The target is DNA polymerase III subunit delta from Synergistota.

Target sequence: MSVFSSVLNTEGISEQRDASWKDSSAWKRLLFLASRGAFPHSCAVVIDENLHMHAALGIVRVLLCVNGSGDDDCRVCSAWSGERHPDLVYCGAPSKPPSIDECREIIDAMAYRPVVSSKRVAVVFSADRMMLPAANSLLKLAEEPPEYVHMLFLLTDEKLFLPTLRSRSWSVSLPVPRSGESMPPPQTEEEWIRWIEKNAKSEVDELIVLFAPWISYEVERGAYDKAAALERIRLLIQTKRLSRTMVLDLIVLALKEGIVFEHSFGDLW

Starting nanobody, numbered sequentially along the chain: QVQLVESGGGLVQAGGSLRLSCAASGSDFSLDSFGWYRQAPGKQRELVAAITGNGITNYADSVKGRFTLSRDNAKNTVYLQMNSLKPEDTAVYYCNVNGWREYWGQGTQVTVSS

Backbone model:
Amino acid sequence: MSVFSSVLNTEGISEQRDASWKDSSAWKRLLFLASRGAFPHSCAVVIDENLHMHAALGIVRVLLCVNGSGDDDCRVCSAWSGERHPDLVYCGAPSKPPSIDECREIIDAMAYRPVVSSKRVAVVFSADRMMLPAANSLLKLAEEPPEYVHMLFLLTDEKLFLPTLRSRSWSVSLPVPRSGESMPPPQTEEEWIRWIEKNAKSEVDELIVLFAPWISYEVERGAYDKAAALERIRLLIQTKRLSRTMVLDLIVLALKEGIVFEHSFGDLW
Amino acid sequence: QVQLVESGGGLVQAGGSLRLSCAASGSDFSLDSFGWYRQAPGKQRELVAAITGNGITNYADSVKGRFTLSRDNAKNTVYLQMNSLKPEDTAVYYCNVNGWREYWGQGTQVTVSS
């Protein structure tokens, strides 16, 4: 299967192409509620699955923080070790919906009071793809949580989320380009400068979300070399650990400078 | 596969000391939090002490000043030094690690006689 057959949609949401989902009013409202101690016990966030971890950590850091900043020198923020925190428990993984046994482990874990903060958070990945018994096992916790418990469901398609859990959850959709939609990359030098400045601190997972709509756009206009370069970069991100700076540089080389990579990215290293 | 093995429990007279160890295997837990919980007969399991991946400790009020938790990341091991033991410290002590998921040990009995 050629890389070009995977990008067939010609419709894009062009007005959102430069916006970080972190700039959206929906995201800012979520963080505001988390910072003020008004965050719901059950919250469902709809976003591309490559951003599930990023969205989850952004919320949890603010929610657990004593000052509501999510990134200060308070005792709770100091307790983070990478993506680990003693008051955070994960259920499933991005793209891997939890089993009923993993859901039961979350229920058991949430029965214990927080270790260093005032709250305990369960992050449930791919909750829209849980089998019915797994999703049903969480109903009582969602309905009658301990006061210190928050459940955060990460969804790709809200329509697949179990209706009974959805009715007990606050749902928020974050504005990210959907798979299959076409969206142009920056088209001018000035647009590139602004885009680079805006994304200088963007994480790799935030950048990779743009690849499918960009590939669709480049294929649509016949720029197959650029589309192929983007697909090679996407595969490299999936198989190797690349820094944010390396990913940004590769994007600029492929799209702005038009540099063609002739072999697998193994030849670059 | 993750395993947590507690050791160091036993019988001790009030005012005495014990040192519990929890050795973790099956993964790199250097970034994860370790905790000790205890469960006395007829009571709920409760947190005794926890230490984060970067060394921040938290102690239950009932054990502050008497118990000290430390970790040795090279050995994937945490130690709970229990001094000035009281009969109310009698319980099964469980080691826990909280990383991506929670894992529990099988427990070790600590009995403090008066």
């Amino acid at each position: 299967m050629s890389v070009f057959s995977s990008v067939l949609n010609t419709e894009g949401i062009s007005e959102q192409r430069d916006a970080s989902w972190k700039d959206s009013s929906a995201w800012k409202r979520l963080l505001f509620l988390a910072s003020r101690g008004a965050f719901p016990h059950s919250c469902a966030v709809v976003i591309d699955e490559n951003l599930h971890m990023h969205a989850a950590l952004g919320i949890v850091r603010v929610l657990l923080c004593v000052n509501g900043s999510g990134d200060d020198d308070c005792r709770v923020c100091s307790a983070w070790s990478g993506e680990r925190h003693p008051d955070l428990v994960y259920c499933g993984a991005p793209s891997k919906p939890p089993s009923i046994d993993e859901c039961r482990e979350i229920i058991d874990a949430m029965a214990y009071r927080p270790v260093v903060s005032s709250k305990r958070v369960a992050v449930v990945f791919s909750a829209d793809r849980m089998m019915l018994p797994a999703a049903n096992s969480l109903l009582k916790l969602a309905e009658e949580p301990p006061e210190y418990v928050h459940m955060l469901f990460l969804l790709t398609d809200e329509k697949l989320f179990l209706p009974t859990l959805r009715s007990r959850s606050w749902s928020v959709s974050l504005p990210v380009p959907r798979s299959g939609e076409s969206m142009p990359p920056p088209q001018t030098e000035e647009e590139w400068i602004r885009w680079i400045e805006k994304n200088a601190k963007s994480e790799v997972d935030e950048l990779i979300v743009l690849f499918a709509p960009w590939i669709s756009y480049e294929v649509e206009r016949g720029a197959y070399d650029k589309a192929a370069a983007l697909e090679r970069i996407r595969l490299l991100i999936q198989t190797k650990r690349l820094s944010r700076t390396m990913v940004l540089d590769l994007i600029v080389l492929a799209l702005k400078e038009g540099i063609v990579f002739e072999h697998s990215f193994g030849d670059l290293w | 596969q993750v395993q947590l093995v507690e050791s160091g429990g036993g019988l001790v007279q009030a005012g005495g000391s014990l040192r519990l160890s929890c050795a973790a295997s099956g993964s790199d837990f250097s970034l994860d939090s370790f905790g000790w919980y205890r469960q006395a007969p007829g009571k709920q399991r409760e947190l005794v002490a926890a230490i984060t991946g970067n060394g921040i400790t938290n102690y239950a009020d009932s054990v502050k000043g008497r118990f000290t938790l430390s970790r040795d990341n090279a050995k994937n091991t945490v130690y709970l030094q229990m001094n000035s033991l009281k009969p109310e410290d009698t319980a099964v002590y469980y080691c826990n690690v909280n990383g991506w998921r929670e894992y529990w040990g099988q427990g070790t009995q600590v009995t403090v006689s008066s």

Every structure and outcome here comes from computer prediction, and nothing has been measured at the bench.

The first variant is I56V+G99I. In the starting nanobody, Ile56 in CDR2 rests against the target's Arg75 and Ser78, while Gly99 in CDR3 only grazes the target's Arg84, Leu88 and Tyr90. The variant ranks far worse, and the model no longer places it on the target with any confidence. Valine trims a carbon from a packing side chain, and isoleucine puts a branched group where there was only a hydrogen. Either could be costly, and this pair cannot tell us which. The starting design remains the current lead.

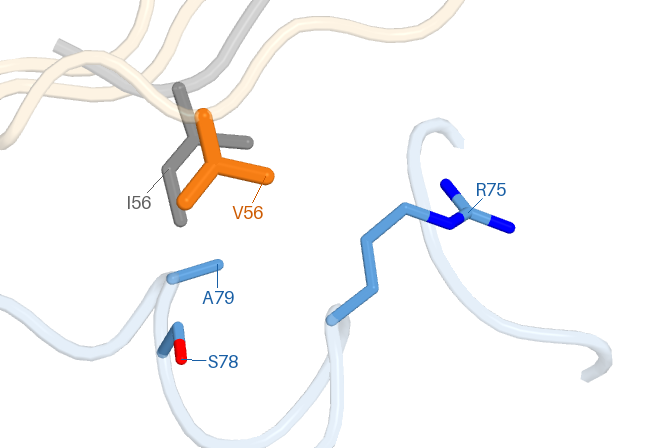
I56V near the target's Arg75, Ser78 and Ala79, with the old side chain in gray, the new one in orange and target residues in blue. Dashes in these pictures mark polar contacts in a single prediction; the discussion ignores those that don't recur across predictions.

Next comes S33N+N58R. The nanobody's Ser33 in CDR1 lies against the target's Pro86, and its Asn58 in CDR2 donates a hydrogen bond to the backbone of the target's Val115. The ranking is about the same, so the current lead stays. Asn33 still meets Pro86. Arg58 keeps the backbone bond and adds packing on Val115 and Val116, but it also brings a positive charge close to the target's Arg75. Elsewhere, the nanobody's Asp28 picks up a salt bridge with the target's Arg84. The gains and the repulsion may roughly cancel.

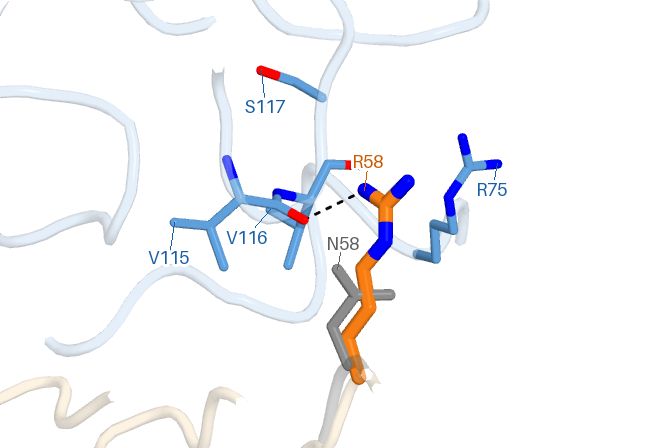
N58R with the target's Arg75, Val115, Val116 and Ser117.

R101A changes a single CDR3 residue, the arginine that forms a salt bridge with Glu105 on a target helix. This one ranks far worse, with no dependable binding pose. Alanine has neither the charge nor the reach to pair with a glutamate, which suggests that the predicted interface leans heavily on this ion pair.

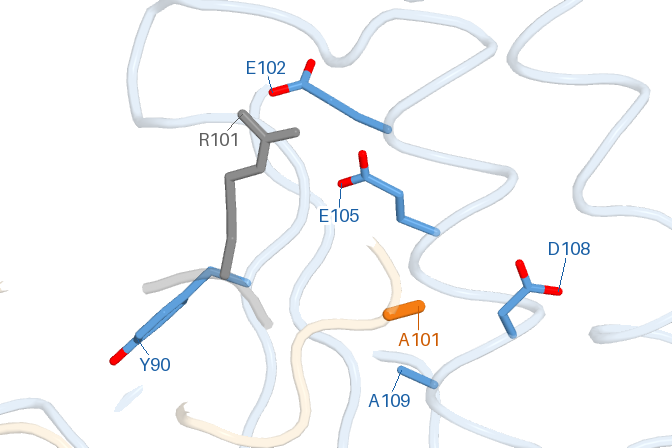
R101A laid onto the earlier design's pose, near the target's Glu102, Glu105 and Asp108.

I56R+N58W puts two mutations in CDR2, replacing the isoleucine that packs on the target's Arg75 and Ser78 and the asparagine that bonds to its Val115 backbone. The result ranks worse than the current lead. Arg56 packs on Ser78 and hydrogen-bonds to its backbone, but gives up the packing on Arg75. Trp58 loses the bond to Val115 and only brushes Arg75. Between them, the nanobody's Thr57 loses its own backbone hydrogen bond to Arg75. The loop seems to have loosened its hold on this patch, though the blame cannot be divided between the two mutations.

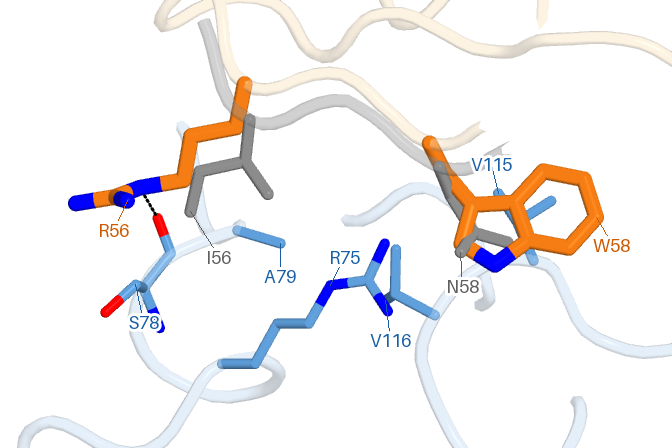
I56R and N58W with the target's Arg75, Ser78, Ala79, Val115 and Val116.

In L31Y+G99Q, the CDR1 mutation replaces a leucine that both packs on the target's Ser81 and hydrogen-bonds to it through the main chain. The CDR3 mutation replaces the glycine lying lightly against the target's Arg84, Leu88 and Tyr90. Together they rank far worse, and the predicted placement becomes unreliable. Both add bulk, so crowding is plausible at either site. This is also the second poor result involving Gly99, each time with a different companion mutation.

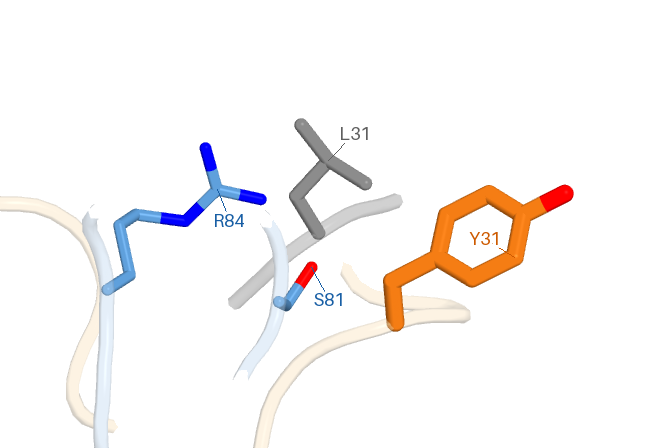
L31Y beside the target's Ser81 and Arg84.

R101P returns to the nanobody arginine that pairs with the target's Glu105. Proline ranks far worse, and no convincing complex emerges. It restricts the backbone and removes an amide hydrogen, which may distort CDR3. But alanine fared just as poorly, so the simplest explanation for both is the missing positive charge.

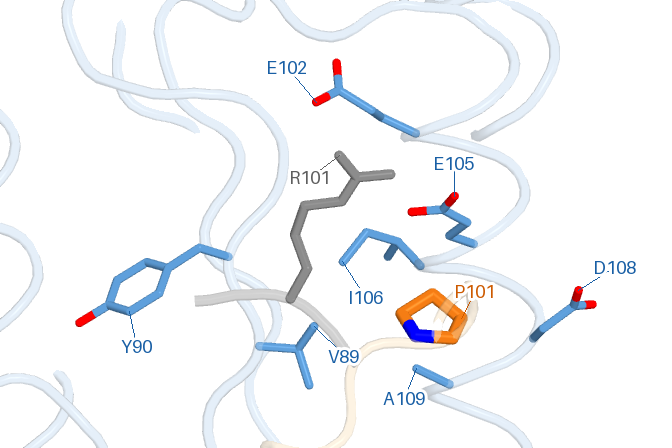
R101P laid onto the earlier design's pose, among the target's Tyr90, Glu102, Glu105 and Asp108.

G99Q is now tested alone, changing only the CDR3 glycine that skims the target's Arg84, Leu88 and Tyr90. Even by itself it ranks far worse and leaves the pose uncertain. That is enough to account for the L31Y+G99Q result, so Tyr31 remains unjudged. A residue with so little contact can still matter: glycine may permit a backbone shape that other residues resist, or occupy a spot too tight for a side chain. Either reading also fits the earlier isoleucine.

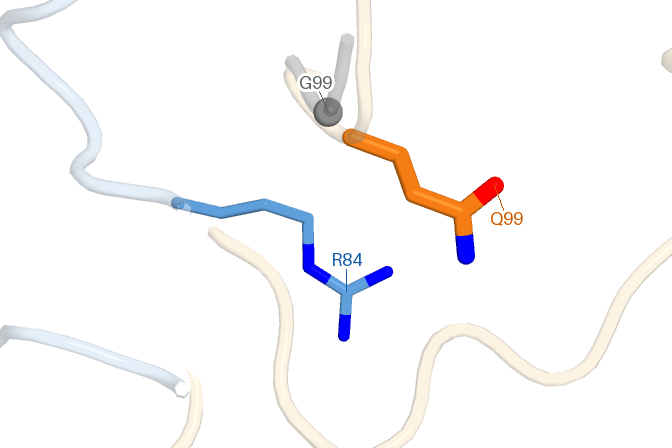
G99Q next to the target's Arg84.

The next variant is T57W+W100M. Thr57 in CDR2 uses its backbone to hydrogen-bond with the target's Arg75. Trp100 in CDR3 spreads across the target's Met53, Arg84, Tyr90, Ala93, Pro94 and Phe125, bonds to the backbone of Gly92, and pairs main chain to main chain with Tyr90 in a target strand. The pair ranks far worse, and the model cannot settle on how it docks. Flexible methionine may be a poor stand-in for a flat aromatic ring, or the large new residue at 57 may disturb CDR2.

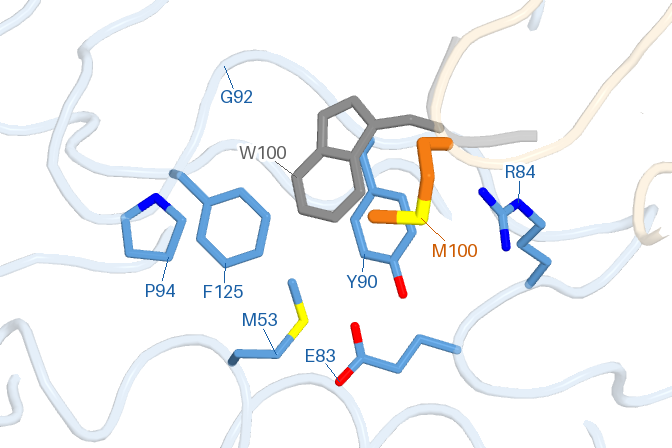
W100M among the target's Met53, Arg84, Tyr90, Pro94 and Phe125.

S33F swaps the small CDR1 serine that sits on the target's Pro86 for phenylalanine. It ranks far worse, yielding no trustworthy pose. Aromatic rings often stack well on proline, but only when there is space. Since asparagine was tolerated here as part of a pair, the likely limit is size, with room for a small side chain and too little for a ring.

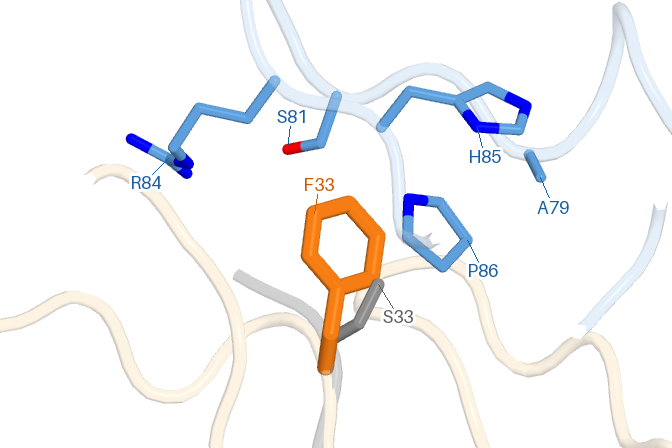
S33F with the target's Ala79, Ser81, Arg84, His85 and Pro86.

W100A+E102D changes two CDR3 residues. One is the tryptophan lying across the target's Tyr90 and its neighbors. The other is the nanobody's Glu102, which packs on the target's Ala109 and forms a salt bridge with its Arg120. The ranking is far worse, again without a credible docked structure. Alanine strips away nearly all the packing surface at 100, while aspartate keeps the charge at 102 with a shorter reach. Losing the ring looks like the larger change, but the two effects are not separated.

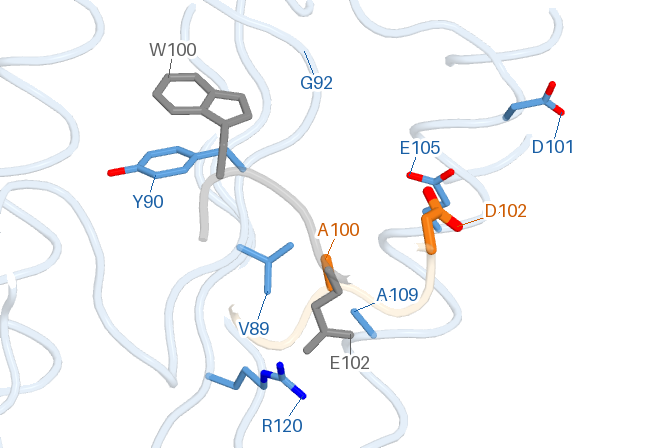
W100A and E102D laid onto the earlier design's pose, near the target's Tyr90, Gly92, Ala109 and Arg120.

W100Y acts alone on that same nanobody tryptophan, with its broad footprint from the target's Met53 to Phe125 and its main-chain bond to Tyr90. This variant ranks better and becomes the current lead. Tyr100 keeps the main-chain bond, still packs on Arg84 and Tyr90, and adds a hydrogen bond to the target's Glu83. CDR1 also closes in on Arg84: the nanobody's Asp28 packs on it and forms a salt bridge, and Leu31 packs on it too.

Tyrosine touches fewer target residues than tryptophan did, so breadth of contact is evidently not everything. A smaller ring with a polar tip may fit this site more comfortably and let CDR1 settle around the arginine. Both variants that had no ring at 100 did poorly, which is consistent with a preference for an aromatic residue.

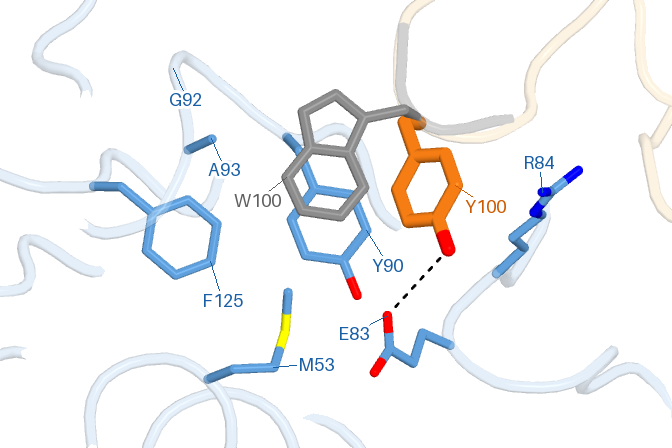
W100Y with the target's Met53, Glu83, Arg84, Tyr90 and Phe125.

On the Tyr100 design, D28E+G99E lengthens the CDR1 aspartate that packs and pairs with the target's Arg84, and replaces the glycine that now just skirts Arg84 and Leu88. It ranks far worse, and confidence in the pose is lost. An acid near an arginine might look attractive, but glutamate at 99 joins isoleucine and glutamine in appearing only in poor variants. Losing the glycine is the likelier cause, so little can be said about Glu28.

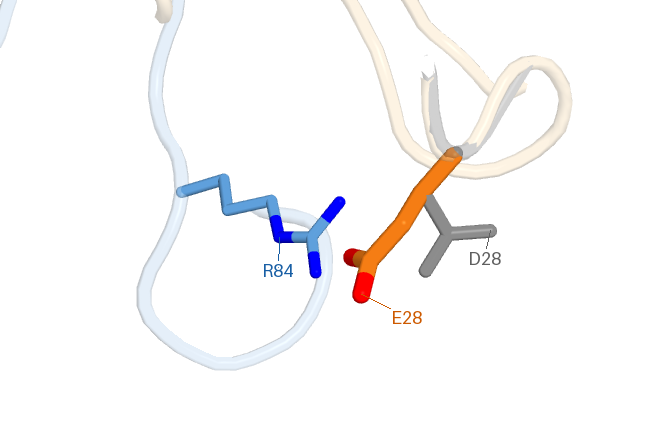
D28E laid onto the earlier design's pose, beside the target's Arg84.

G53A adds a methyl group to a CDR2 glycine that makes only glancing contact with the target's Ser81. The variant ranks better, and Ala53 joins Tyr100 in the current lead. The alanine itself still hardly meets Ser81. Nearby, the nanobody's Leu31 regains its backbone hydrogen bond to Ser81, while its Thr52 stops packing on the target's Pro86. These shifts do not clearly explain the gain. Alanine may steady the loop by narrowing its choice of backbone shapes.

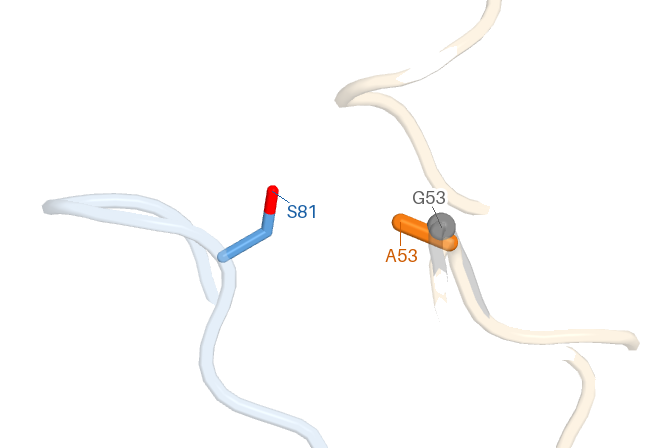
G53A next to the target's Ser81.

R101A is tried again on this updated lead, where the nanobody's Arg101 forms its salt bridge with the target's Glu102, one helical turn from Glu105. Once more it ranks far worse, with no reliable placement. The gains at 53 and 100 do not make the arginine dispensable. Whichever glutamate it pairs with, a positive charge facing this acidic helix appears to be needed.

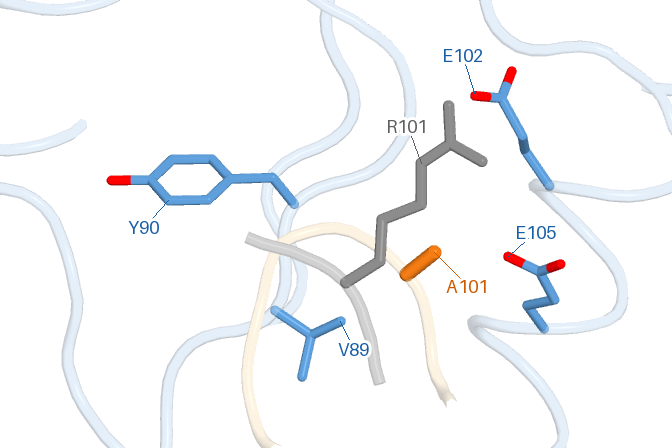
R101A laid onto the earlier design's pose, with the target's Val89, Tyr90, Glu102 and Glu105.

N98Y+E102S replaces two polar CDR3 residues. In the current lead, Asn98 hydrogen-bonds to the backbone of the target's His85, Pro86 and Leu88, and the nanobody's Glu102 packs on the target's Ala109 and pairs with its Arg120. The variant ranks better and takes over as the current lead. Tyr98 trades the hydrogen bonds for packing on the target's Pro86 and Val115, while the nanobody's Ala50 loses its contact with Val115. Ser102 makes no lasting contact with the target.

A ring covering two nonpolar side chains may be worth more than the polar bonds it displaces. Removing a negative charge near the acidic helix could also help. Neither mutation was tested alone, so the credit belongs to the pair, but the salt bridge to Arg120 is not required in this combination.

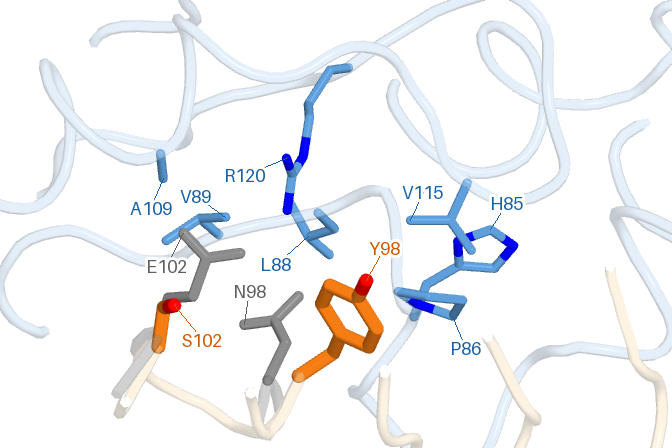
N98Y and E102S among the target's His85, Pro86, Leu88, Ala109, Val115 and Arg120.

That design, carrying G53A+N98Y+W100Y+E102S, is the best overall. It ranks far better than the starting nanobody, and its interface is predicted with confidence.

Final sequence: QVQLVESGGGLVQAGGSLRLSCAASGSDFSLDSFGWYRQAPGKQRELVAAITANGITNYADSVKGRFTLSRDNAKNTVYLQMNSLKPEDTAVYYCNVYGYRSYWGQGTQVTVSS

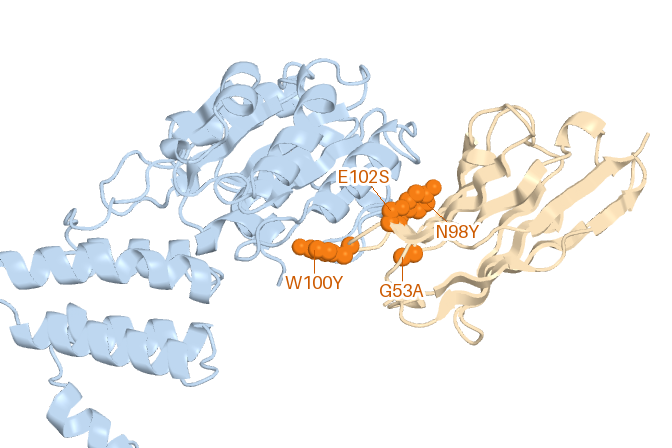
The whole final complex, with the target in pale blue, the nanobody in pale orange and the side chains that differ from the start as orange spheres.

For this target, the predictions favor a binder anchored by CDR3. They call for arginine at 101, reaching the target's Glu102 and Glu105, and an aromatic residue at 100, with tyrosine preferred over tryptophan, lying on the target's Tyr90 and pairing with its backbone. Position 99 is best left as glycine. Tyrosine at 98, covering the target's Pro86 and Val115, is favored together with serine at 102.

Around that core, the best model surrounds the target's Arg84 with the nanobody's Asp28, Leu31 and Asp32, and keeps a small residue at 33 against Pro86. In CDR2 it has alanine at 53, Ile56 and Thr57 holding the target's Arg75, and Asn54 and Asn58 bonding to the target backbone at Ser78 and Val115. The framework supplies Tyr37, Arg45 and Trp104 against the target's Tyr112 and Leu47 against its Val115, though none of these four was varied.

The predictions argue against removing the charge at 101, adding a side chain at 99 or putting a bulky ring at 33. More tentatively, because the evidence comes from paired mutations, they also disfavor giving up the ring at 100 and loading positions 56 to 58 with tryptophan.